Substitutions in a nanobody against an ABM domain-containing protein

The surface this nanobody covers is part helix and part loop. On the target, an ABM domain-containing protein from a Gammaproteobacteria bacterium, the helical part presents hydrophobic L69, M73 and M79 among polar S74, D76 and S83. The target's loops add L14, K17, M87, K89 and P92.

Target sequence: MSEKVIEMATIKLLPGKTEQDLLQASEKFQQDFVNGLKGFISRELVHVKDNEYADIVHWQSMEDAKAVLTQEMSSDACMGFFSLMEMDKENPEAGVTHFKSLALYEAGHS

Starting nanobody: QVQLVESGGGLVQPGGRLRLSCAASGFTFGSLVTQWYRQSPGTERELVAAINWNGDRTDYGDSVKGRFTISRDNAKTTVYLEMNSLKPEDTATYYCSAWWAGGRYWGRGTQVTVSS

A model of the two together, with the target as the first chain:
């Protein structure tokens, strides 16, 4: 049994790009790329500080989370989203962390 | 200000080789994902190859896997497409494309013709 995985990807916007630019690209990224991915559960884009953000994604398995890498470079929406960000050319995995999900607690609903 | 300039196209016999270059300017080059596309008359553009900003990941269209190699030289702000074992089916205009700051940019293209 694969365990569920949480991915945290840090985002630092390029100079001159705004939170609104990021949100617009994020919506297209969700609609045109993320919604079609195997094992995708949920995604939340958060503001950390200044021009720094994070994308928090829940996956059914590590295999599903890593399979995304084979599809990214052929997706206009994916490339458009990533093009807004500074990238660490020395370490392409920098800023991406995966966590094994142990338990999820949700508030009760009436 | 953003420019992509392809070069290296030409006429080659089947089984031959060519190396295409895409010189980029007006970008922060280390933030680019760069792609090669091709288009024959009467067809849609098709993705040939892609390379990420530091060159550690590449992707290829099924029809060129094993024959074409994409690479990059960040010091020269240039992406290459090494084409081997060329076939008549590879005849097309080849375009360099890159994504930067939320936008997509295209070169003017370079013609590759594979003919006996």
């Amino acid at each position: 049994m694969s365990e569920k995985v949480i991915e945290m990807a840090t985002i630092k916007l390029l100079p001159g790009k705004t939170e609104q630019d990021l949100l617009q690209a994020s919506e297209k990224f969700q609609q045109d790329f993320v919604n079609g991915l195997k094992g995708f559960i949920s995604r939340e884009l958060v503001h950390v500080k200044d021009n720094e953000y994070a994308d928090i994604v829940h996956w059914q398995s590590m295999e599903d989370a890593k399979a995304v890498l084979t599809q990214e470079m052929s997706s206009d929406a994916c490339m458009g989203f990533f093009s807004l960000m500074e990238m660490d050319k020395e370490n392409p995995e920098a800023g991406v962390t995966h966590f094994k999900s142990l338990a999820l607690y949700e508030a009760g609903h009436s | 200000q953003v420019q992509l300039v392809e070069s290296g196209g030409g006429l080659v016999q089947p089984g031959g080789r060519l190396r295409l270059s895409c010189a980029a300017s007006g970008f922060t080059f280390g933030s680019l994902v760069t792609q090669w596309y091709r288009q024959s008359p009467g067809t849609e553009r098709e993705l040939v190859a892609a390379i990420n900003w530091n060159g550690d990941r590449t992707d290829y269209g099924d029809s060129v896997k094993g024959r074409f190699t994409i690479s990059r030289d960040n010091a020269k702000t240039t992406v290459y497409l090494e084409m081997n074992s060329l076939k008549p089916e590879d005849t097309a205009t080849y375009y360099c494309s890159a994504w930067w700051a939320g936008g997509r940019y295209w070169g003017r293209g370079t013609q590759v013709t594979v003919s006996s």

Numbering runs sequentially along each chain and follows no antibody scheme. All structures and outcomes here come from computed predictions, not measurements.

At the start, binder V33 and A50 rest against target M73, W53 lies along target M87, K89 and P92, and W99 covers target D76, M79 and G80. Each variant is built from and compared with the working design, the best so far.

1. Problem: Does G to L at position 102, in CDR3, make this nanobody a weaker binder? Solution: Yes, it is predicted to be far weaker. The backbone of binder G102 hydrogen bonds to target S83, while the leucine variant has no reliable bound structure. This spot may need glycine's small size or backbone freedom, and G102 stays.

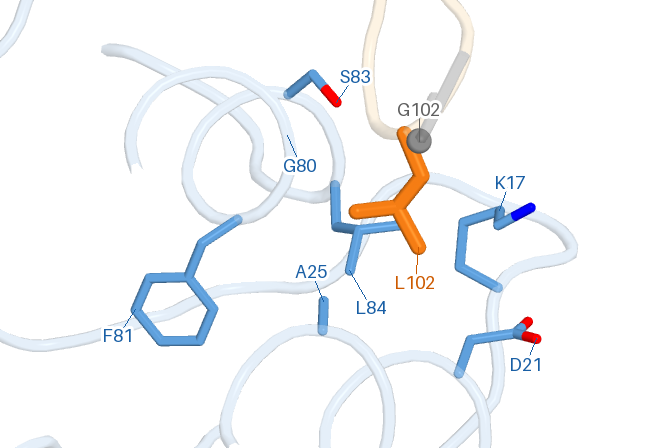
G to L at position 102, overlaid on the earlier pose near target K17, G80, S83 and L84, with the old side chain gray, the new orange and target residues blue. Only one of the repeated predictions is pictured each time, with dashes for its possible hydrogen bonds; the description keeps to bonds found in a majority of the models.

2. Problem: Could D to S at position 59, in CDR2, boost affinity for the target? Solution: No, predicted binding stays about level. Binder D59 only grazes target T70 and M73, and serine grazes M73 alone. A new salt bridge from binder R57 to target E93 brings no clear benefit, and the working design keeps D59.

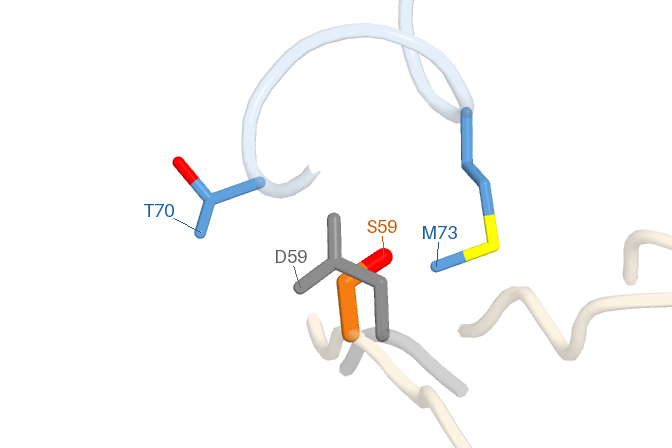
D to S at position 59, beside target T70 and M73.

3. Problem: Label this variant as gain, loss or neutral for binding: Q to K at position 35, I to V at 51 and D to L at 56. Solution: A predicted loss. Binder Q35 hydrogen bonds to the backbone of target M73, while I51 and D56 hardly reach the target. The variant cannot be placed with confidence. Burying a lysine's charge may be costly, though no substitution is isolated.

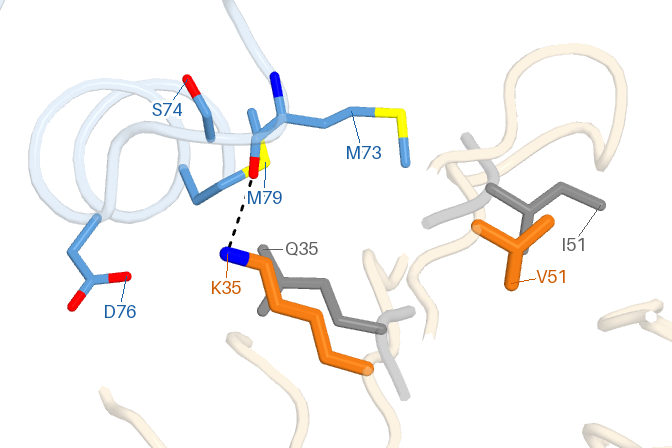
Q to K at position 35 and I to V at 51, with target M73, S74, D76 and M79.

4. Problem: Do R to G at position 57, T to F at 58 and A to E at 101 weaken the interaction? Solution: Yes, the modelled interaction weakens greatly. Binder R57 leans on target L69, T58 skims target M73, and the A101 backbone hydrogen bonds to target K17 and S83. The new pose is uncertain, but losing the arginine or disturbing those backbone bonds could be responsible.

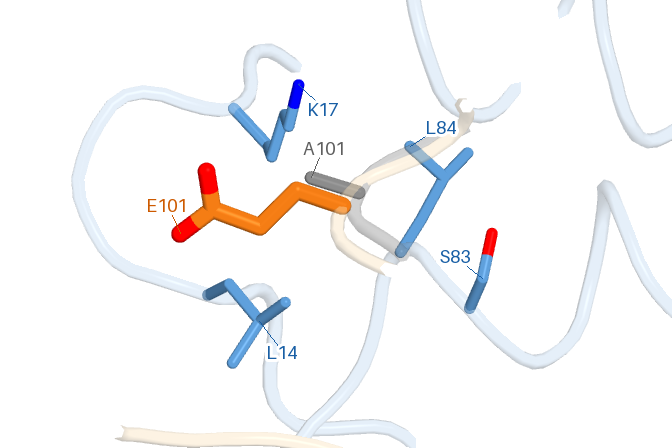
A to E at position 101, near target L14, K17, S83 and L84.

5. Problem: Do A to F at position 50, I to G at 51, D to Y at 59 and A to K at 101 make a weaker binder? Solution: Yes, a much weaker one is predicted. Binder A50 sits against target M73, which I51 and D59 only brush. Phenylalanine may crowd that methionine, or lysine may repel target K17, but no dependable pose is available to decide.

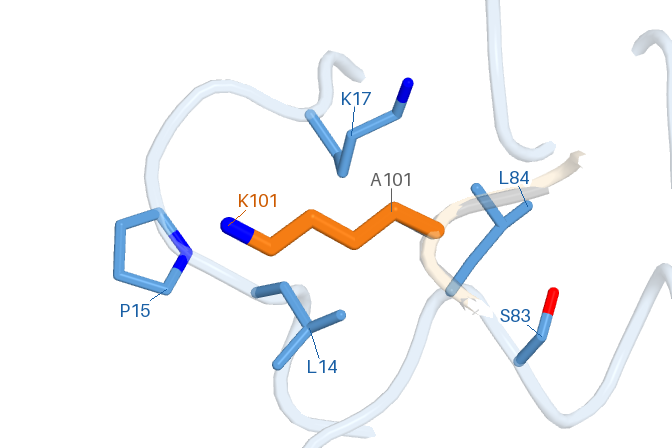
A to K at position 101, overlaid on the earlier pose near target L14, K17 and S83.

6. Problem: Could S to G at position 31, A to M at 50 and D to N at 59 boost affinity? Solution: No, they are expected to reduce it. Of these binder residues, only A50 has a firm contact, with target M73. Its enlargement is again a suspect, although the variant's contacts cannot be trusted. The starting nanobody remains the working design.

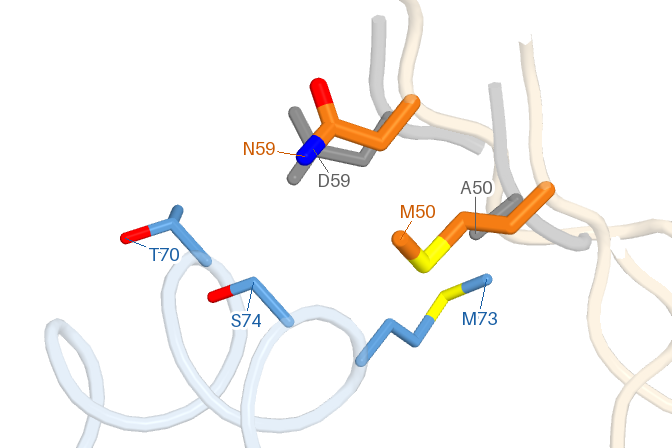
A to M at position 50 and D to N at 59, with target T70, M73 and S74.

7. Problem: Is V to Y at position 33, in CDR1, a gain, a loss or neutral? Solution: A predicted gain. Valine contacts target M73 and M79. Tyrosine keeps both, reaches target F82 and hydrogen bonds to target E72, while binder Q35 gains contact with target M79. The ring appears to suit this hydrophobic patch, with its hydroxyl serving the acidic edge. Y33 enters the working design.

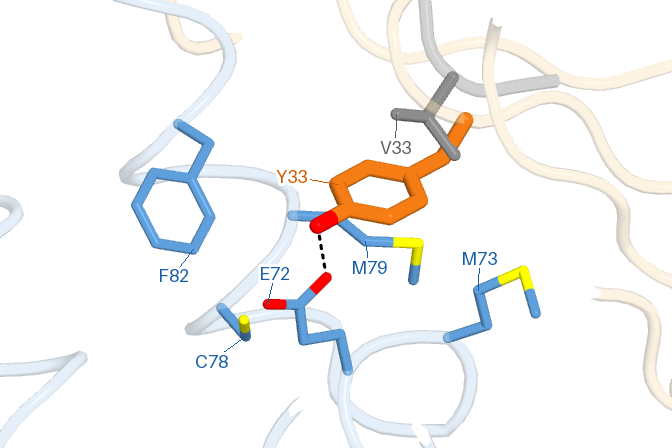
V to Y at position 33, among target E72, M73, M79 and F82.

8. Problem: Do I to V at position 51, N to I at 52 and D to K at 59 weaken the interaction? Solution: No, the modelled interaction tightens. All three binder positions previously just skim target M73, and V51 still does. Binder I52 now meets target P92, as does L32, while K59 lies against target M73 and S74 and hydrogen bonds to the serine. Nonpolar packing and lysine's reach may both help. All three substitutions are carried forward.

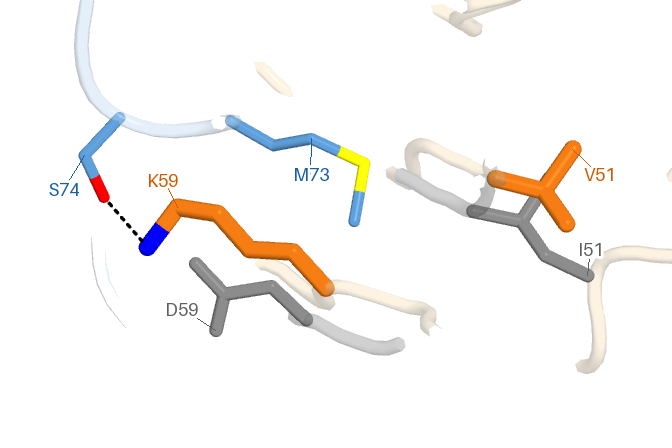
D to K at position 59 and I to V at 51, beside target M73 and S74.

9. Problem: Do L to Y at position 32, Y to M at 33 and R to K at 57 make a weaker binder? Solution: Yes, predicted binding is weaker. Binder Y32 trades target P92 for M79, F82 and S83, but M33 gives up target E72 and F82. Binder K57 hydrogen bonds to the backbone of target L69 yet lacks arginine's salt bridges to target E72 and E93. The lost polar links plausibly outweigh the new packing.

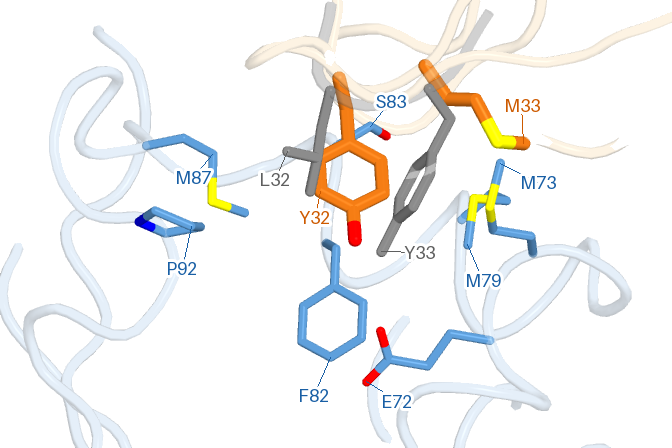
L to Y at position 32 and Y to M at 33, with target E72, M73, M79, F82 and M87.

10. Problem: Could F to Y at position 29, W to Y at 53 and W to Y at 100 boost affinity? Solution: Yes, they are predicted to boost it. Binder F29 scarcely meets target K89, whereas Y29 settles on target L14 and P15. Binder Y53 keeps target K89 and adds M87, though it drops a hydrogen bond to the K89 backbone. Binder Y100 largely releases target L14, so Y29 may be taking over that role. The three tyrosines join the working design together.

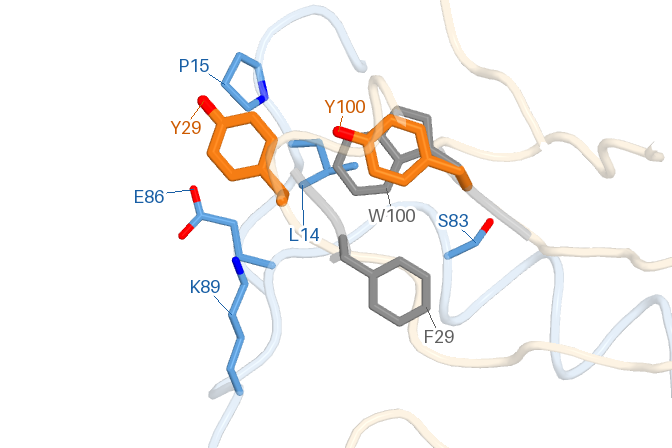
F to Y at position 29 and W to Y at 100, with the old binder overlaid on the new pose near target L14, P15, S83 and K89.

11. Problem: Label A to L at position 50 as gain, loss or neutral. Solution: A large predicted loss. Leucine keeps target M73 and adds M79, but binder Y33 loses its packing against target E72 and M73 and its hydrogen bond to E72. The larger residue seems to displace a valuable neighbour, consistent with the earlier variants carrying phenylalanine or methionine here.

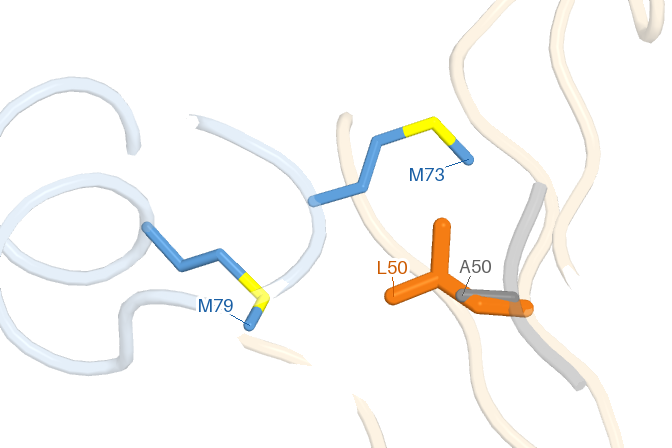
A to L at position 50, against target M73 and M79.

12. Problem: Do V to I at position 51, N to S at 54 and Y to P at 100 weaken the interaction? Solution: Yes, the computed interaction is far weaker. Binder position 54 moves from target P92 to E90, while 51 and 100 remain marginal. Binder G102 gains a backbone bond with target S83, but Y29, I52 and Y53 lose target L14, P92 and M87 respectively. Proline may reshape CDR3, or serine may loosen the hold on the target loop.

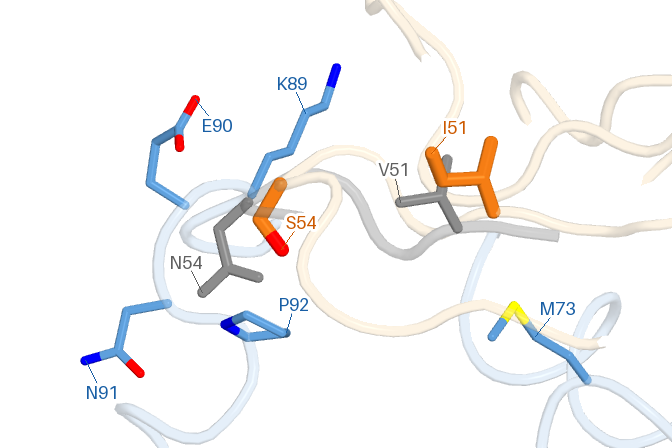
N to S at position 54 and V to I at 51, with target M73, E90 and P92.

13. Problem: Do G to A at position 30, Y to V at 33 and Y to G at 100 make a weaker binder? Solution: Yes, far weaker in the prediction, and no convincing pose emerges. Binder G30 and Y100 make only glancing contact, so removing the Y33 ring from target E72, M73, M79 and F82 is the likeliest cause. Glycine might also make CDR3 too flexible.

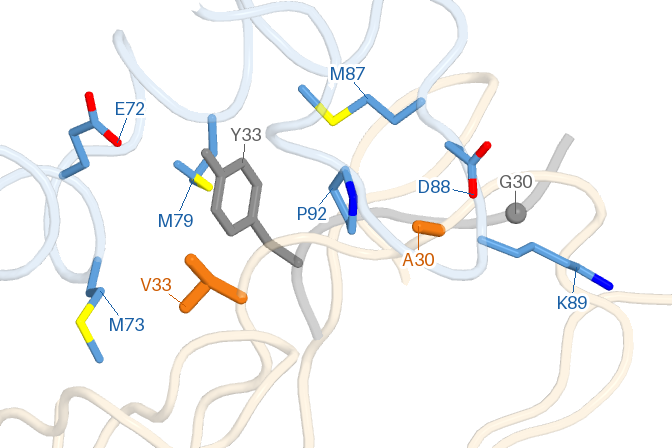
Y to V at position 33 and G to A at 30, with target E72, M73, M79 and M87.

14. Problem: Could Y to G at position 29, I to W at 52 and Y to W at 53 boost affinity? Solution: No, predicted binding falls. Binder G29 abandons target L14 and P15. Binder W53 adds target P92, while W52 leaves it for target E72, M73 and F82. These are partners of binder Y33, which loses its hydrogen bond to E72, suggesting competition for space.

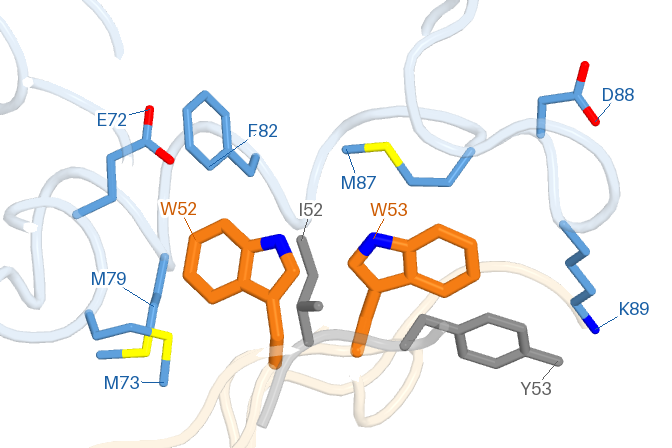
I to W at position 52 and Y to W at 53, with target E72, M73, F82, M87 and K89.

15. Problem: Is T to W at position 28, in CDR1, a gain, a loss or neutral? Solution: A predicted loss. Threonine brushes target K89, and tryptophan finds no lasting partner, so direct contacts explain little. The effect may be indirect: binder Y29, L32 and Q35 lose target P15, P92 and M79 respectively, despite new contacts with target F82 and D88.

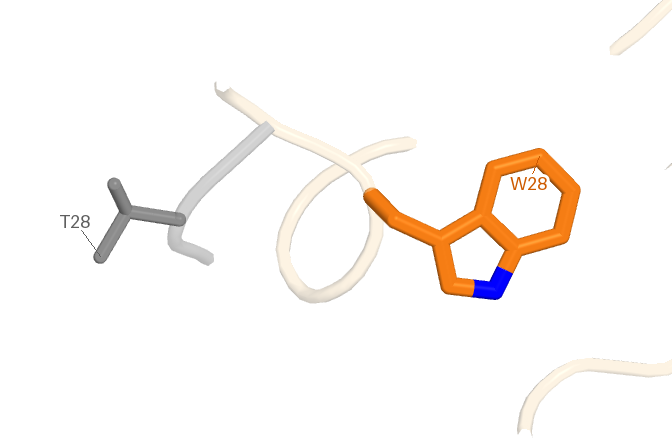
T to W at position 28, with the old binder overlaid on the new pose and no target residue near enough to draw.

16. Problem: Do G to I at position 30, L to P at 32, V to M at 51 and D to S at 56 weaken the interaction? Solution: No, it is predicted to tighten. Binder I30 presses on target M87, which glycine hardly reaches, and P32 keeps M87 while exchanging target P92 for S83. Binder Y53 shifts from target K89 to D88 and P92, hydrogen bonding to the D88 backbone. Binder positions 51 and 56 still make little or no contact, so a closer fit around M87 is a reasonable inference. All four substitutions are kept.

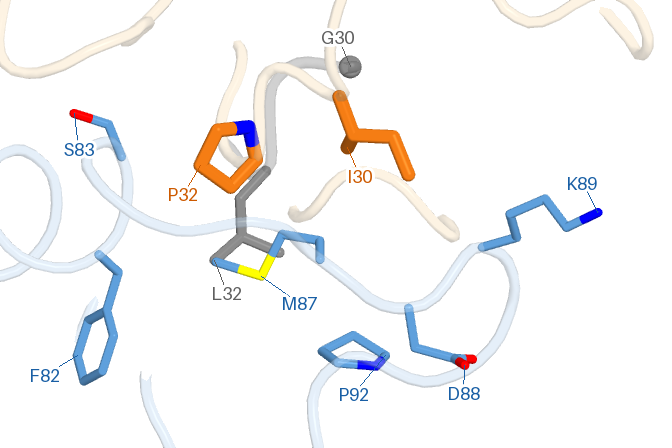
L to P at position 32 and G to I at 30, with target S83, M87, D88 and P92.

17. Problem: Do Y to H at position 29, Y to R at 33 and A to S at 101 make a weaker binder? Solution: Yes, a far weaker one is expected. These binder positions hold target L14 and P15, the patch around target M79, and target K17 and S83. The variant's placement is unresolved, but arginine's charge probably suits that hydrophobic patch poorly.

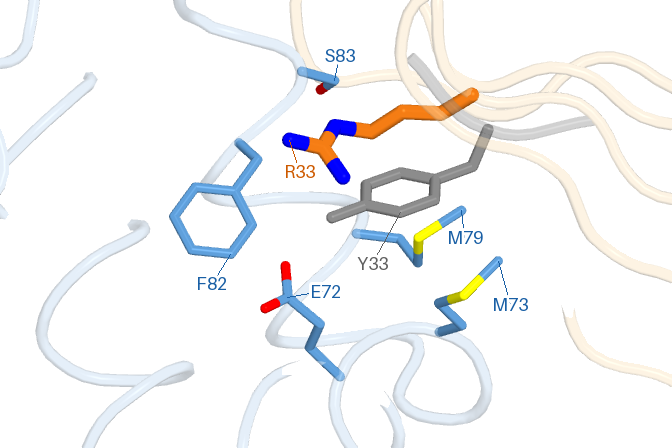
Y to R at position 33, among target E72, M73, M79 and F82.

18. Problem: Could P to L at position 32, Y to V at 33, Y to W at 53 and K to D at 59 boost affinity? Solution: No, predicted binding drops sharply. Binder L32 reaches target M79 and F82, but V33 retains only M79. Binder W53 trades target M87, D88 and P92 for K89, D59 loses target S74, and I30 slips off target M87. Several of these reversions probably share the cost.

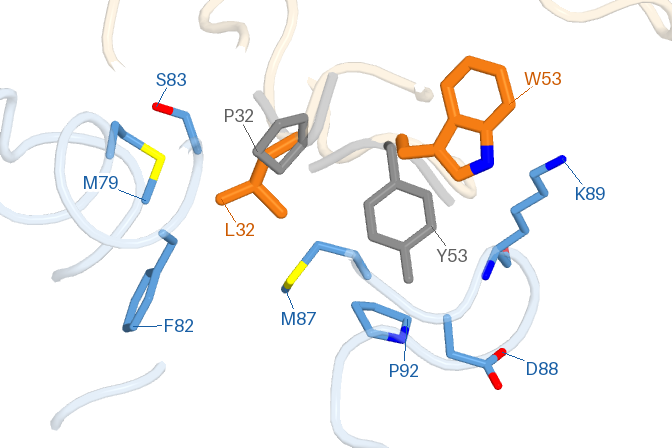
Y to W at position 53 and P to L at 32, with target M79, F82, M87, D88 and K89.

The best design overall is variant 16, which also carries the substitutions retained from variants 7, 8 and 10. Its interface is confidently modelled, and it is predicted to bind far better than the start.

Final nanobody: QVQLVESGGGLVQPGGRLRLSCAASGFTYISPYTQWYRQSPGTERELVAAMIYNGSRTKYGDSVKGRFTISRDNAKTTVYLEMNSLKPEDTATYYCSAWYAGGRYWGRGTQVTVSS

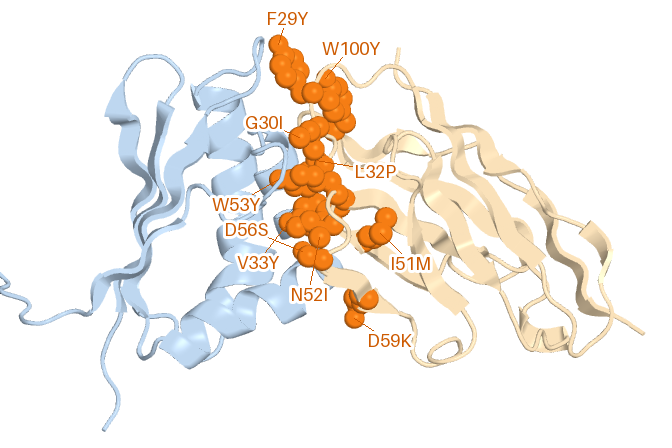
The final complex, with the target pale blue, the binder pale orange and side chains that differ from the start as orange spheres.

The predictions favor a binder with tyrosine at 33, covering target M73, M79 and F82 and bonding to E72. This is the only gain traced to a single substitution. Around the helical surface, they favor keeping binder Q35 and W99 on target M79, K59 on target S74, and arginines at 57 and 104 to pair with target E72, E93 and D76.

For the target's loops, the evidence comes from combined substitutions. It favors binder Y29 over target L14 and P15, nonpolar I30, P32 and I52 around target M87 and P92, and Y53 and N54 bonding to the target backbone. Small binder residues are preferred at 101 and 102, whose backbones engage target K17 and S83.

The predictions disfavor replacing binder Y33, enlarging A50, and placing leucine at 102 or tryptophan at 28. Added bulk appears useful only where it leaves Y33 and the other contacts seated.